The starting design was a 64-residue helical minibinder that had no reliably predicted position on its target, the transcriptional regulator MraZ from an Alphaproteobacteria bacterium. All structures and outcomes here were computed, and none was measured by experiment.

Target sequence: MSLFLSTFVNRIDAKGRVSVPGAFRAALADRAAPGVSAGVVLMRSPVHAALEGFAPAMMDEIAARLDQFPLFSPEQDHLAAATFGECVALGFDAQGRIGLPAELAAHAQITDTVAFVGMGRKFQMWNPQRWSGQRDAASKAVKAQGLTLPKVP

Starting binder: MSLFEEAKEILGRPPTPEDVRRLEEIREEMIANGISPRLVAYAFMLLLMGEDDLEELEEAVRRQ

Predicted complex (target, then binder):
Amino acid sequence: MSLFLSTFVNRIDAKGRVSVPGAFRAALADRAAPGVSAGVVLMRSPVHAALEGFAPAMMDEIAARLDQFPLFSPEQDHLAAATFGECVALGFDAQGRIGLPAELAAHAQITDTVAFVGMGRKFQMWNPQRWSGQRDAASKAVKAQGLTLPKVP
Amino acid sequence: MSLFEEAKEILGRPPTPEDVRRLEEIREEMIANGISPRLVAYAFMLLLMGEDDLEELEEAVRRQ
């Protein structure tokens, strides 16, 4: 099963469409059921100005695993439904692009470019400058503690 | 082993009854440490999706 690896930056066109990296489309297709077109599920991150992205089959797997834990009482079912209710299923056009809903773009503060960040079994979509700042803030915290990070080649 | 790391390991396998009890204990401890129940559920979902940067996840949920 292919993983979402590496970081890619692509531009959003005038119609609000953005190409999903070919490696990510391949990983999504690898997770698709036989005879089902590959797609992607996006949701807003409640902890970052970013989007979570994953294969539709991952949602079914997650739901099935969570059903095995009594963490989803009626009160938790309302919370889970609100979380899953934030999910948007999107299909690819012939050029491998998705139409990024304006509300999702606004949440992630995405205007003209998108960083696709691989996270293994999922990926994230970020404003590229905010993603760069997130990494820089972590690096500065390490330096403040007297540790020096290796230079990136 | 942090609570997030232990939760990730439990969530990554078919659960035994002991795993269920332990995950409930972990959830209760996270809540006692100031993480809202909604954010604990979200964190568990991210762990199931393969979140690997557990320090960043912990910091992010505590910041809310």
């Amino acid at each position: 099963m292919s993983l979402f690896l590496s970081t890619f930056v692509n531009r959003i066109d005038a119609k609000g469409r953005v190409s999903v990296p070919g490696a990510f489309r391949a990983a999504l297709a690898d997770r698709a059921a036989p005879g089902v077109s590959a797609g992607v599920v996006l949701m807003r991150s409640p902890v970052h100005a970013a989007l979570e992205g994953f294969a539709p089959a991952m949602m079914d797997e997650i739901a099935a695993r969570l059903d095995q834990f009594p963490l989803f009482s009626p009160e938790q079912d309302h919370l889970a439904a609100a979380t899953f209710g934030e999910c948007v299923a999107l299909g690819f056009d012939a050029q491998g692009r998705i139409g990024l809903p304006a509300e999702l773009a606004a949440h992630a503060q995405i205007t003209d470019t998108v960083a696709f960040v691989g996270m293994g079994r999922k990926f994230q979509m970020w404003n590229p400058q905010r993603w760069s700042g997130q990494r820089d803030a972590a690096s500065k915290a390490v330096k403040a503690q007297g540790l020096t990070l290796p230079k990136v080649p | 082993m942090s609570l997030f790391e232990e939760a990730k390991e439990i969530l990554g396998r078919p659960p035994t009854p002991e795993d269920v009890r332990r995950l409930e204990e972990i959830r209760e401890e996270m809540i006692a440490n100031g993480i809202s129940p909604r954010l604990v559920a979200y964190a568990f979902m991210l762990l199931l999706m393969g979140e690997d940067d557990l320090e960043e996840l912990e910091e992010a949920v505590r910041r809310q």

Each mutant was made by swapping binder residues in the baseline, the best design up to that point.

## Mutant 1: G12R, R38Q, M49V

These swaps changed Gly12 in helix 1 and Arg38 and Met49 in helix 3, none of which had definable contacts. The mutant was predicted to bind better than the start and became the baseline.

The binder now had a defined position. Val49 nestled against target Met58, Glu61 and Ile62, with a backbone hydrogen bond to target Arg121, while Arg12 and Gln38 only grazed target Arg65 and Pro46, respectively. Compact valine plausibly suited this largely nonpolar patch, but the three swaps shared the credit.

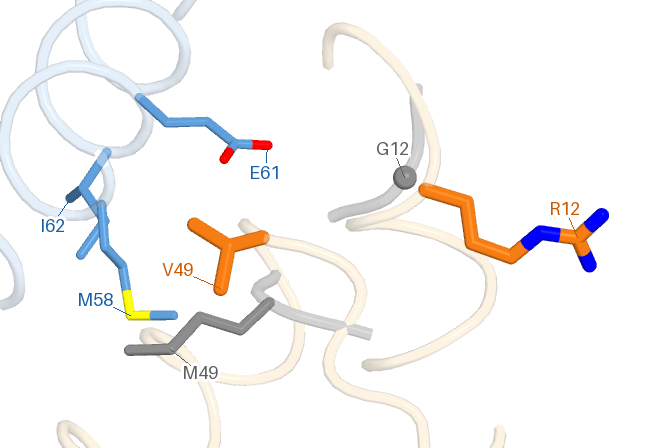
M49V and G12R, with the old binder overlaid on the new pose: old side chains gray, new ones orange, and target Met58, Glu61 and Ile62 blue. The close-ups each come from a single predicted structure, whose polar contacts are dashed; the discussion ignores those that don't recur across predictions.

## Mutant 2: P14M, P17V, L23Y

Binder Pro14 rested on target Gln68 and Pro17 on target Pro70, while Leu23 brushed target Phe69 and Glu75. Given these swaps, the model expected greatly diminished binding, and the baseline stood.

The binder could no longer be placed reliably. Prolines restrict the backbone, so losing two may have loosened the approach to helix 2, though the bulkier tyrosine could also have interfered.

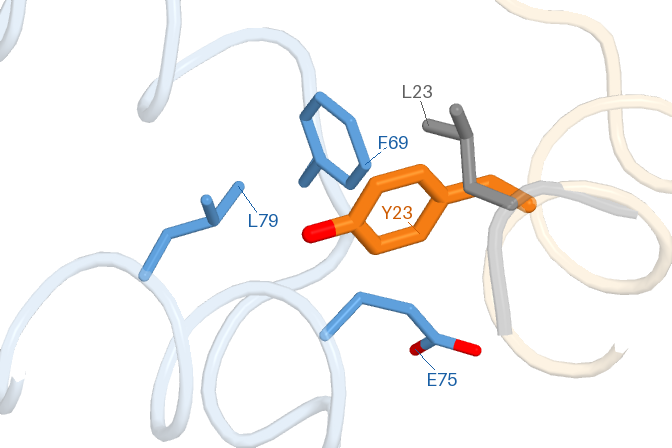
L23Y beside target Phe69, Glu75 and Leu79.

## Mutant 3: P37W, L47F, V61A

Binder Pro37 and Leu47 in helix 3 and Val61 in helix 4 had no lasting contact with the target. Together the swaps strengthened predicted binding and were kept.

Only Trp37 reached the target, lying against its His78 and Ala82. Elsewhere, binder Leu11, Pro15 and Tyr42 gained contacts, while Pro14, Pro17 and Val20 lost theirs. The broad indole ring may have buried more surface, although its effect was not isolated.

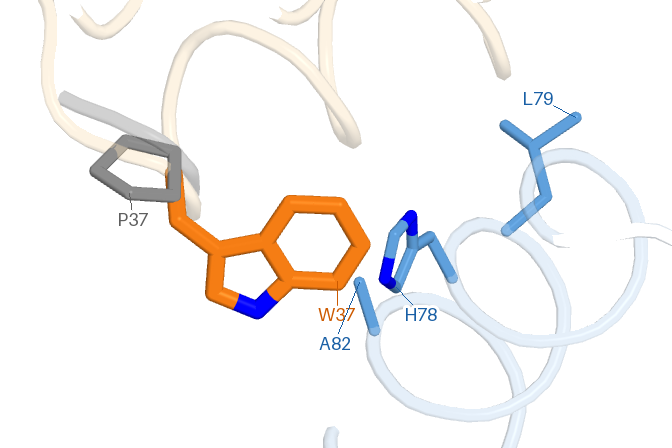
P37W with target His78, Leu79 and Ala82.

## Mutant 4: D52G

Binder Asp52 lay in the loop between helices 3 and 4, without a regular target partner. D52G was predicted to outperform the baseline and was carried forward.

Gly52 had no partner either, but binder Leu48 now met target Phe69, and Pro14 and Pro17 regained their contacts as Pro15 and Glu56 lost some. Glycine's backbone freedom perhaps let the helices settle differently.

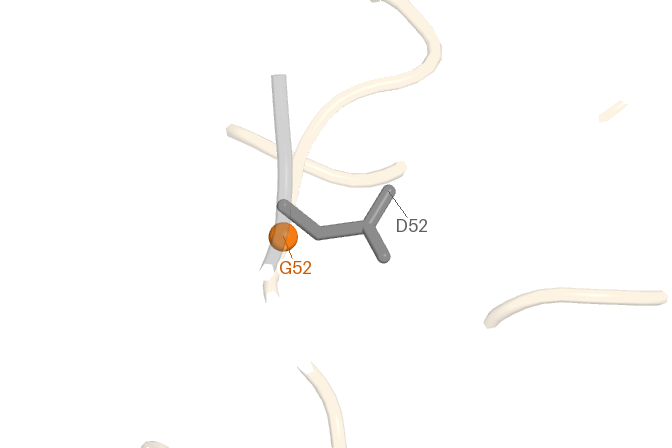
D52G, with no target residue near enough to draw.

## Mutant 5: R13H, L48I, V49L

Binder Arg13 and Leu48 made backbone hydrogen bonds to target Arg65. Leu48 also lay against target Arg65, Leu66 and Phe69, and Val49 against target Glu61 and Ile62. With these swaps, the model expected much poorer binding, so they were dropped.

The binder shifted. His13 kept its backbone bond, but Ile48 lost both its bond and target Phe69. Leu49 moved toward target Phe54 and Met58, giving up the bond to target Arg121. Shape probably mattered here, since the helix 3 swaps preserved hydrophobicity while altering branching and length.

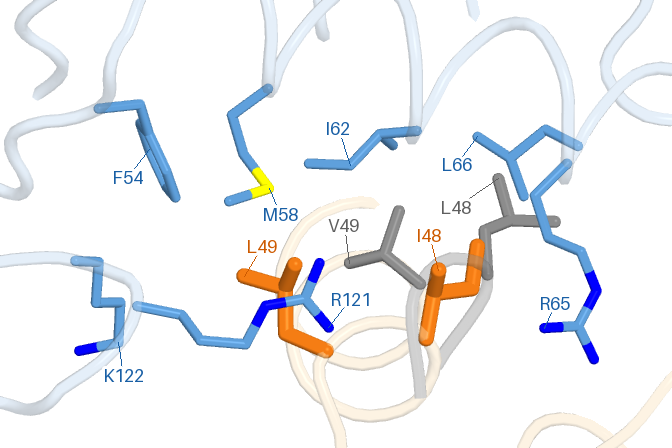
V49L and L48I among target Phe54, Met58, Ile62, Arg65, Leu66, Arg121 and Lys122.

## Mutant 6: N33Q

Binder Asn33, in helix 2, did not consistently touch the target. N33Q strengthened modelled binding and joined the baseline.

Gln33 also stayed off the interface, and binder Tyr42 lost a hydrogen bond to target Lys122. The contacts did not explain the gain, though glutamine generally favors helices more than asparagine does.

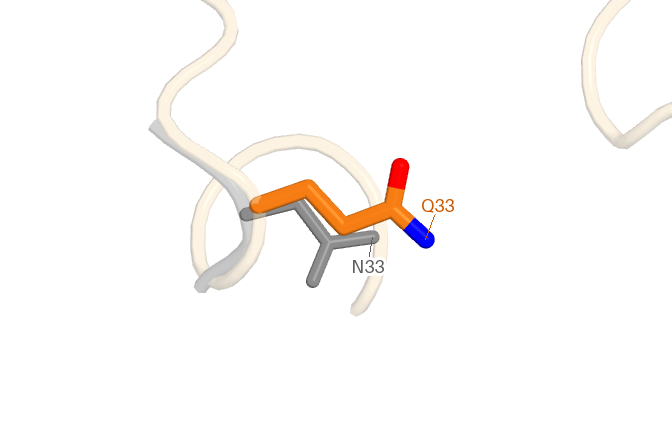
N33Q, with no target residue within drawing range.

## Mutant 7: I31L

Ile31 was another helix 2 residue with no persistent target contact. I31L was predicted to bind less well than the baseline and was set aside.

No contacts changed to account for this. The different branching may have disturbed the binder's own packing.

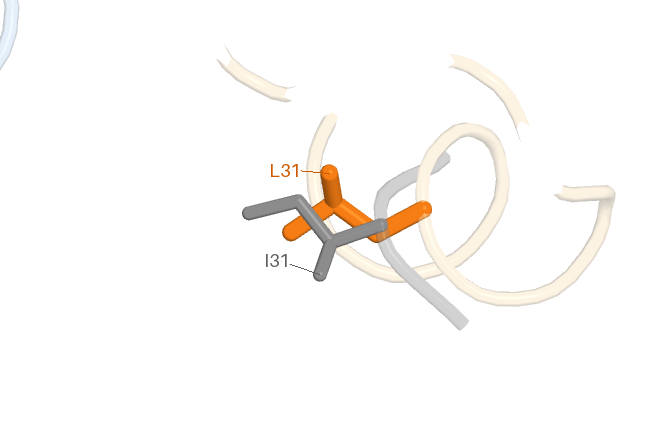
I31L, with no target residue close enough to show.

## Mutant 8: Y42L

Binder Tyr42, in helix 3, pressed against target Met43, Pro46, Val47 and Glu52, and hydrogen-bonded to that glutamate. Given Y42L, the model expected sharply reduced binding, and tyrosine stayed.

Of those partners, Leu42 kept only Pro46, and binder Pro14 and Pro17 also lost their hold. This single swap suggested that the site favored a ring's reach and a hydroxyl's hydrogen bond, neither of which leucine offers.

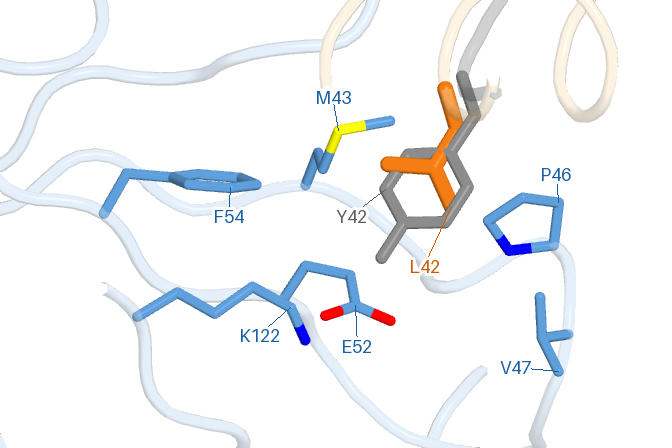
Y42L with target Met43, Pro46, Val47, Glu52, Phe54 and Lys122.

## Mutant 9: R12L, R27L, V49F

Binder Arg12 skimmed target Arg65, Arg27 in helix 2 touched target His78 and formed a salt bridge with target Glu75, and Val49 occupied its patch around target Ile62. The swaps greatly weakened predicted binding and were discarded.

Leu27 could not form the bridge, and binder Glu28 now sat near the like-charged target Glu75. Phe49 kept valine's contacts and added packing against target Arg121, but binder Arg13 lost its backbone bond. Poorer charge pairing, extra bulk at position 49, or both may have been responsible.

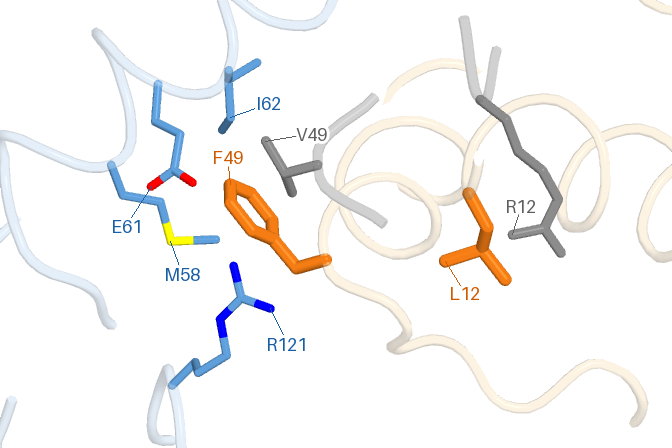
V49F and R12L, with target Met58, Glu61, Ile62 and Arg121.

## Mutant 10: R12K, A41G, A60I

Binder Arg12 lightly touched target Arg65, Ala41 grazed target Leu79, Ala82 and Thr83, and Ala60 rested on target Val47. Predicted binding fell below that of the baseline, which was retained.

The new residues kept the same partners, but binder Leu39, Glu56 and Arg63 lost contacts with target Pro46 or Val47, despite gains by binder Tyr42 and Phe44. Glycine may have destabilized helix 3, or isoleucine may have crowded that target loop.

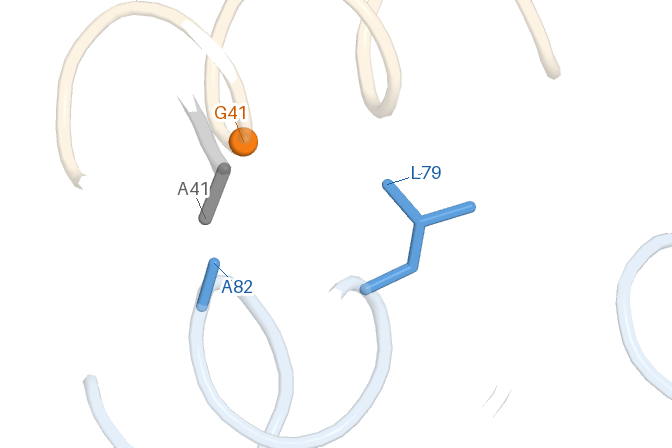
A41G opposite target Leu79 and Ala82.

## Mutant 11: L11M, E24K, R27S

Binder Leu11 touched target Phe69 and made a backbone hydrogen bond to target Arg65. Binder Glu24 and Arg27 both met target Glu75, one with like charge and one with opposite charge. For these swaps the model expected diminished binding, and none was kept.

Met11 preserved leucine's contacts, but Lys24 scarcely reached target Glu75, and Ser27 left the interface. Removing a repulsion apparently did not make up for losing the salt bridge.

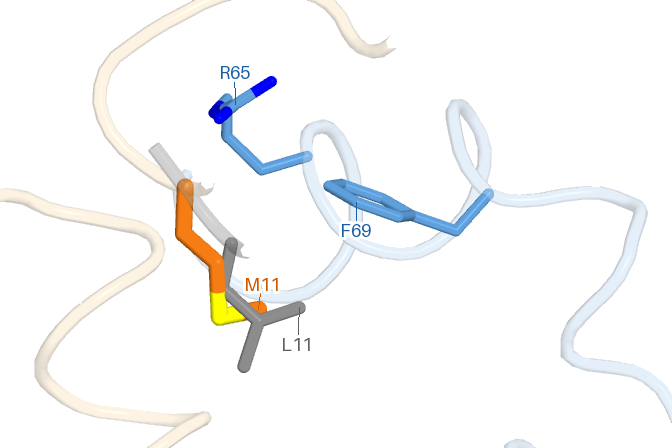
L11M beside target Arg65 and Phe69.

## Mutant 12: F44A

Binder Phe44, midway along helix 3, leaned on target Leu79. F44A severely weakened computed binding and was not adopted.

Ala44 made no lasting contact, and binder Pro17, Arg27 and Leu39 also lost packing, though other residues gained some. The ring probably filled a hydrophobic space that a methyl group could not.

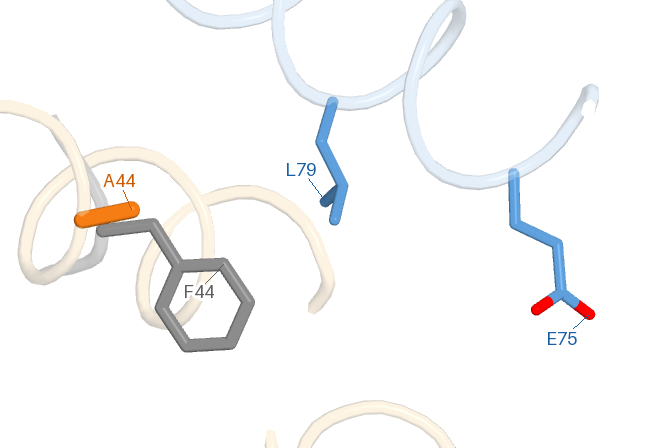
F44A with target Glu75 and Leu79.

## Mutant 13: L11V, L39Y, E55Q

Binder Leu11 engaged target Arg65 and Phe69, Leu39 lay on target Pro46, and Glu55 had no regular partner. This mutant was predicted to bind far worse than the baseline and went no further.

Tyr39 added target Val47, but Val11 only brushed target Arg65, and the hydrogen bonds from binder positions 11, 13 and 63 disappeared. The shorter, branched valine may have unsettled helix 1, or tyrosine may have displaced binder Arg63.

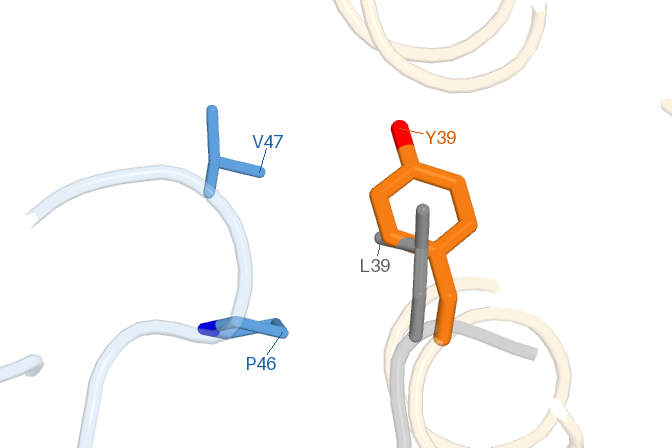
L39Y against target Pro46 and Val47.

## Mutant 14: M45Y, L48I, R63K

Binder Met45 reached among target Met43, Phe54, Ile62 and Thr83. Leu48 covered target Arg65, Leu66 and Phe69, and Arg63 hydrogen-bonded to the backbone of target Val47. Given these swaps, the model expected far weaker binding, and the baseline held.

No dependable placement remained. A rigid, polar-tipped tyrosine may not have fitted where flexible methionine had. L48I had now appeared in two large losses, but never alone.

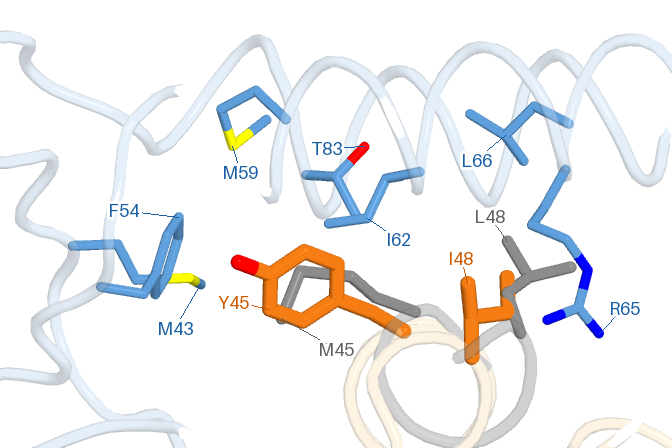
M45Y and L48I with target Met43, Phe54, Met59, Ile62, Arg65, Leu66 and Thr83.

## Mutant 15: R12D, V20I, A41R

Binder Val20, in helix 2, sat on target Pro70 and Ser73, while Arg12 and Ala41 made only glancing contacts. The swaps greatly weakened predicted binding and were left behind.

Ile20 traded target Ser73 for Phe69 and Glu75, and Arg41 formed a salt bridge with target Glu86. However, binder Pro17 and Arg27 lost packing, and Trp37 moved off target Ala82. Arginine's bulk may have outweighed its new bridge.

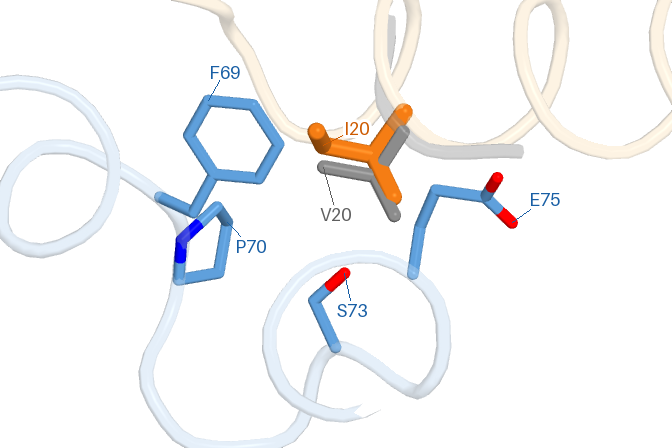
V20I near target Phe69, Pro70, Ser73 and Glu75.

## Mutant 16: V49E

Binder Val49 was tucked against target Met58, Glu61 and Ile62. V49E was predicted to fall far short of the baseline, so valine remained.

Glu49 still touched target Met58 and Ile62 and hydrogen-bonded to the latter's backbone, but the bond to target Arg121 was gone. Placing a negative charge on a nonpolar patch, next to target Glu61, was the likely cost.

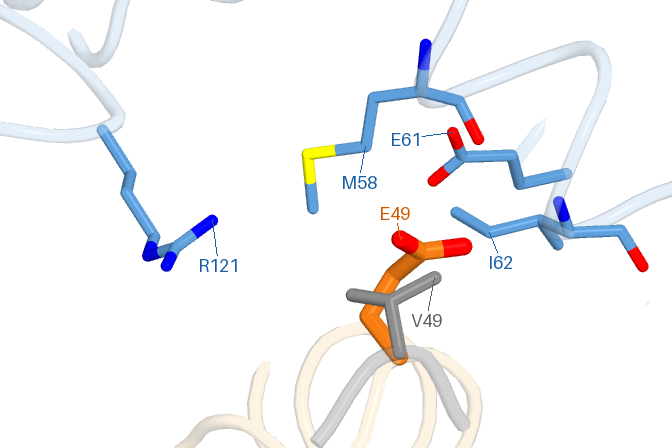
V49E with target Met58, Glu61, Ile62 and Arg121.

## Mutant 17: F44L, E51K, R63E

Binder Phe44 contacted target Leu79, Glu51 formed a salt bridge with target Arg121, and Arg63 bonded to the backbone of target Val47. With these swaps, the model expected greatly diminished binding, and the baseline was unchanged.

The binder lost its defined position. Lys51 could have repelled target Arg121, Glu63 could not donate arginine's hydrogen bond, and Leu44 offered less surface, so any of them might have contributed.

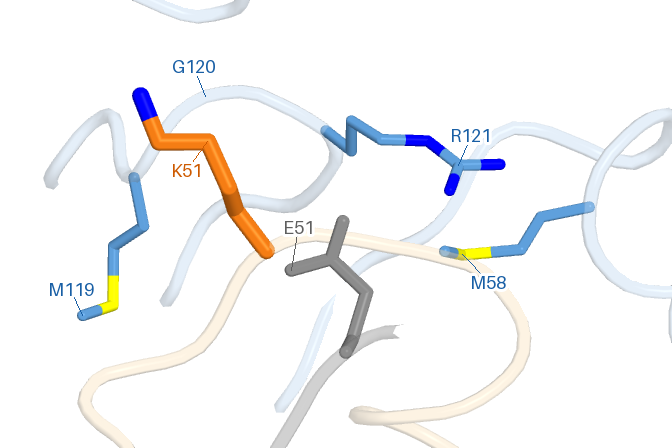
E51K, overlaid on the earlier design's pose, with target Met58, Met119, Gly120 and Arg121.

## What the predictions favored

The best design was mutant 6, carrying G12R, N33Q, P37W, R38Q, L47F, M49V, D52G and V61A. It had a confidently modelled interface and was predicted to bind far better than the start.

Final binder: MSLFEEAKEILRRPPTPEDVRRLEEIREEMIAQGISWQLVAYAFMLFLVGEGDLEELEEAARRQ

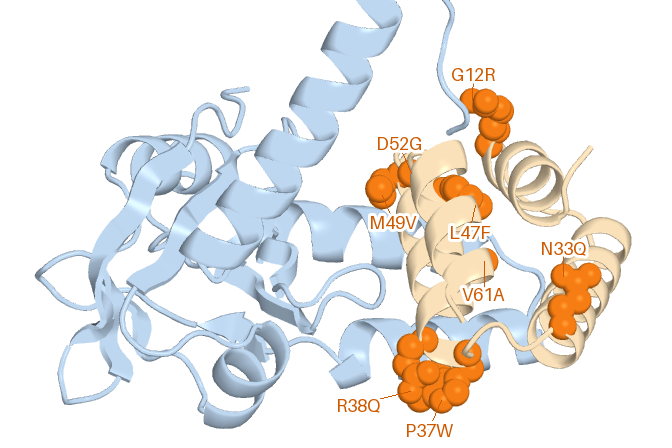
The final complex, with the target pale blue, the binder pale orange and side chains that differ from the start as orange spheres.

The predictions favored a closely fitted, mostly hydrophobic face on binder helix 3. Single swaps gave the firmest evidence: a hydrogen-bonding aromatic at 42, a large hydrophobe at 44, and valine rather than an acid at 49. Combined swaps suggested, less certainly, keeping 41 and 49 small and retaining broad Trp37, flexible Met45 and the shape of Leu48.

Around that face, the favored binder paired Arg27 with target Glu75 and Glu51 with target Arg121, offered Arg63 to the backbone of target Val47, and held target Arg65 through backbone bonds at Leu11 and Arg13. Away from the interface, Ile31, Gln33 and Gly52 were each preferred. The predictions disfavored trimming the aromatics or putting negative charge beside target Glu61, as well as combinations that removed those salt bridges or binder Pro14 and Pro17.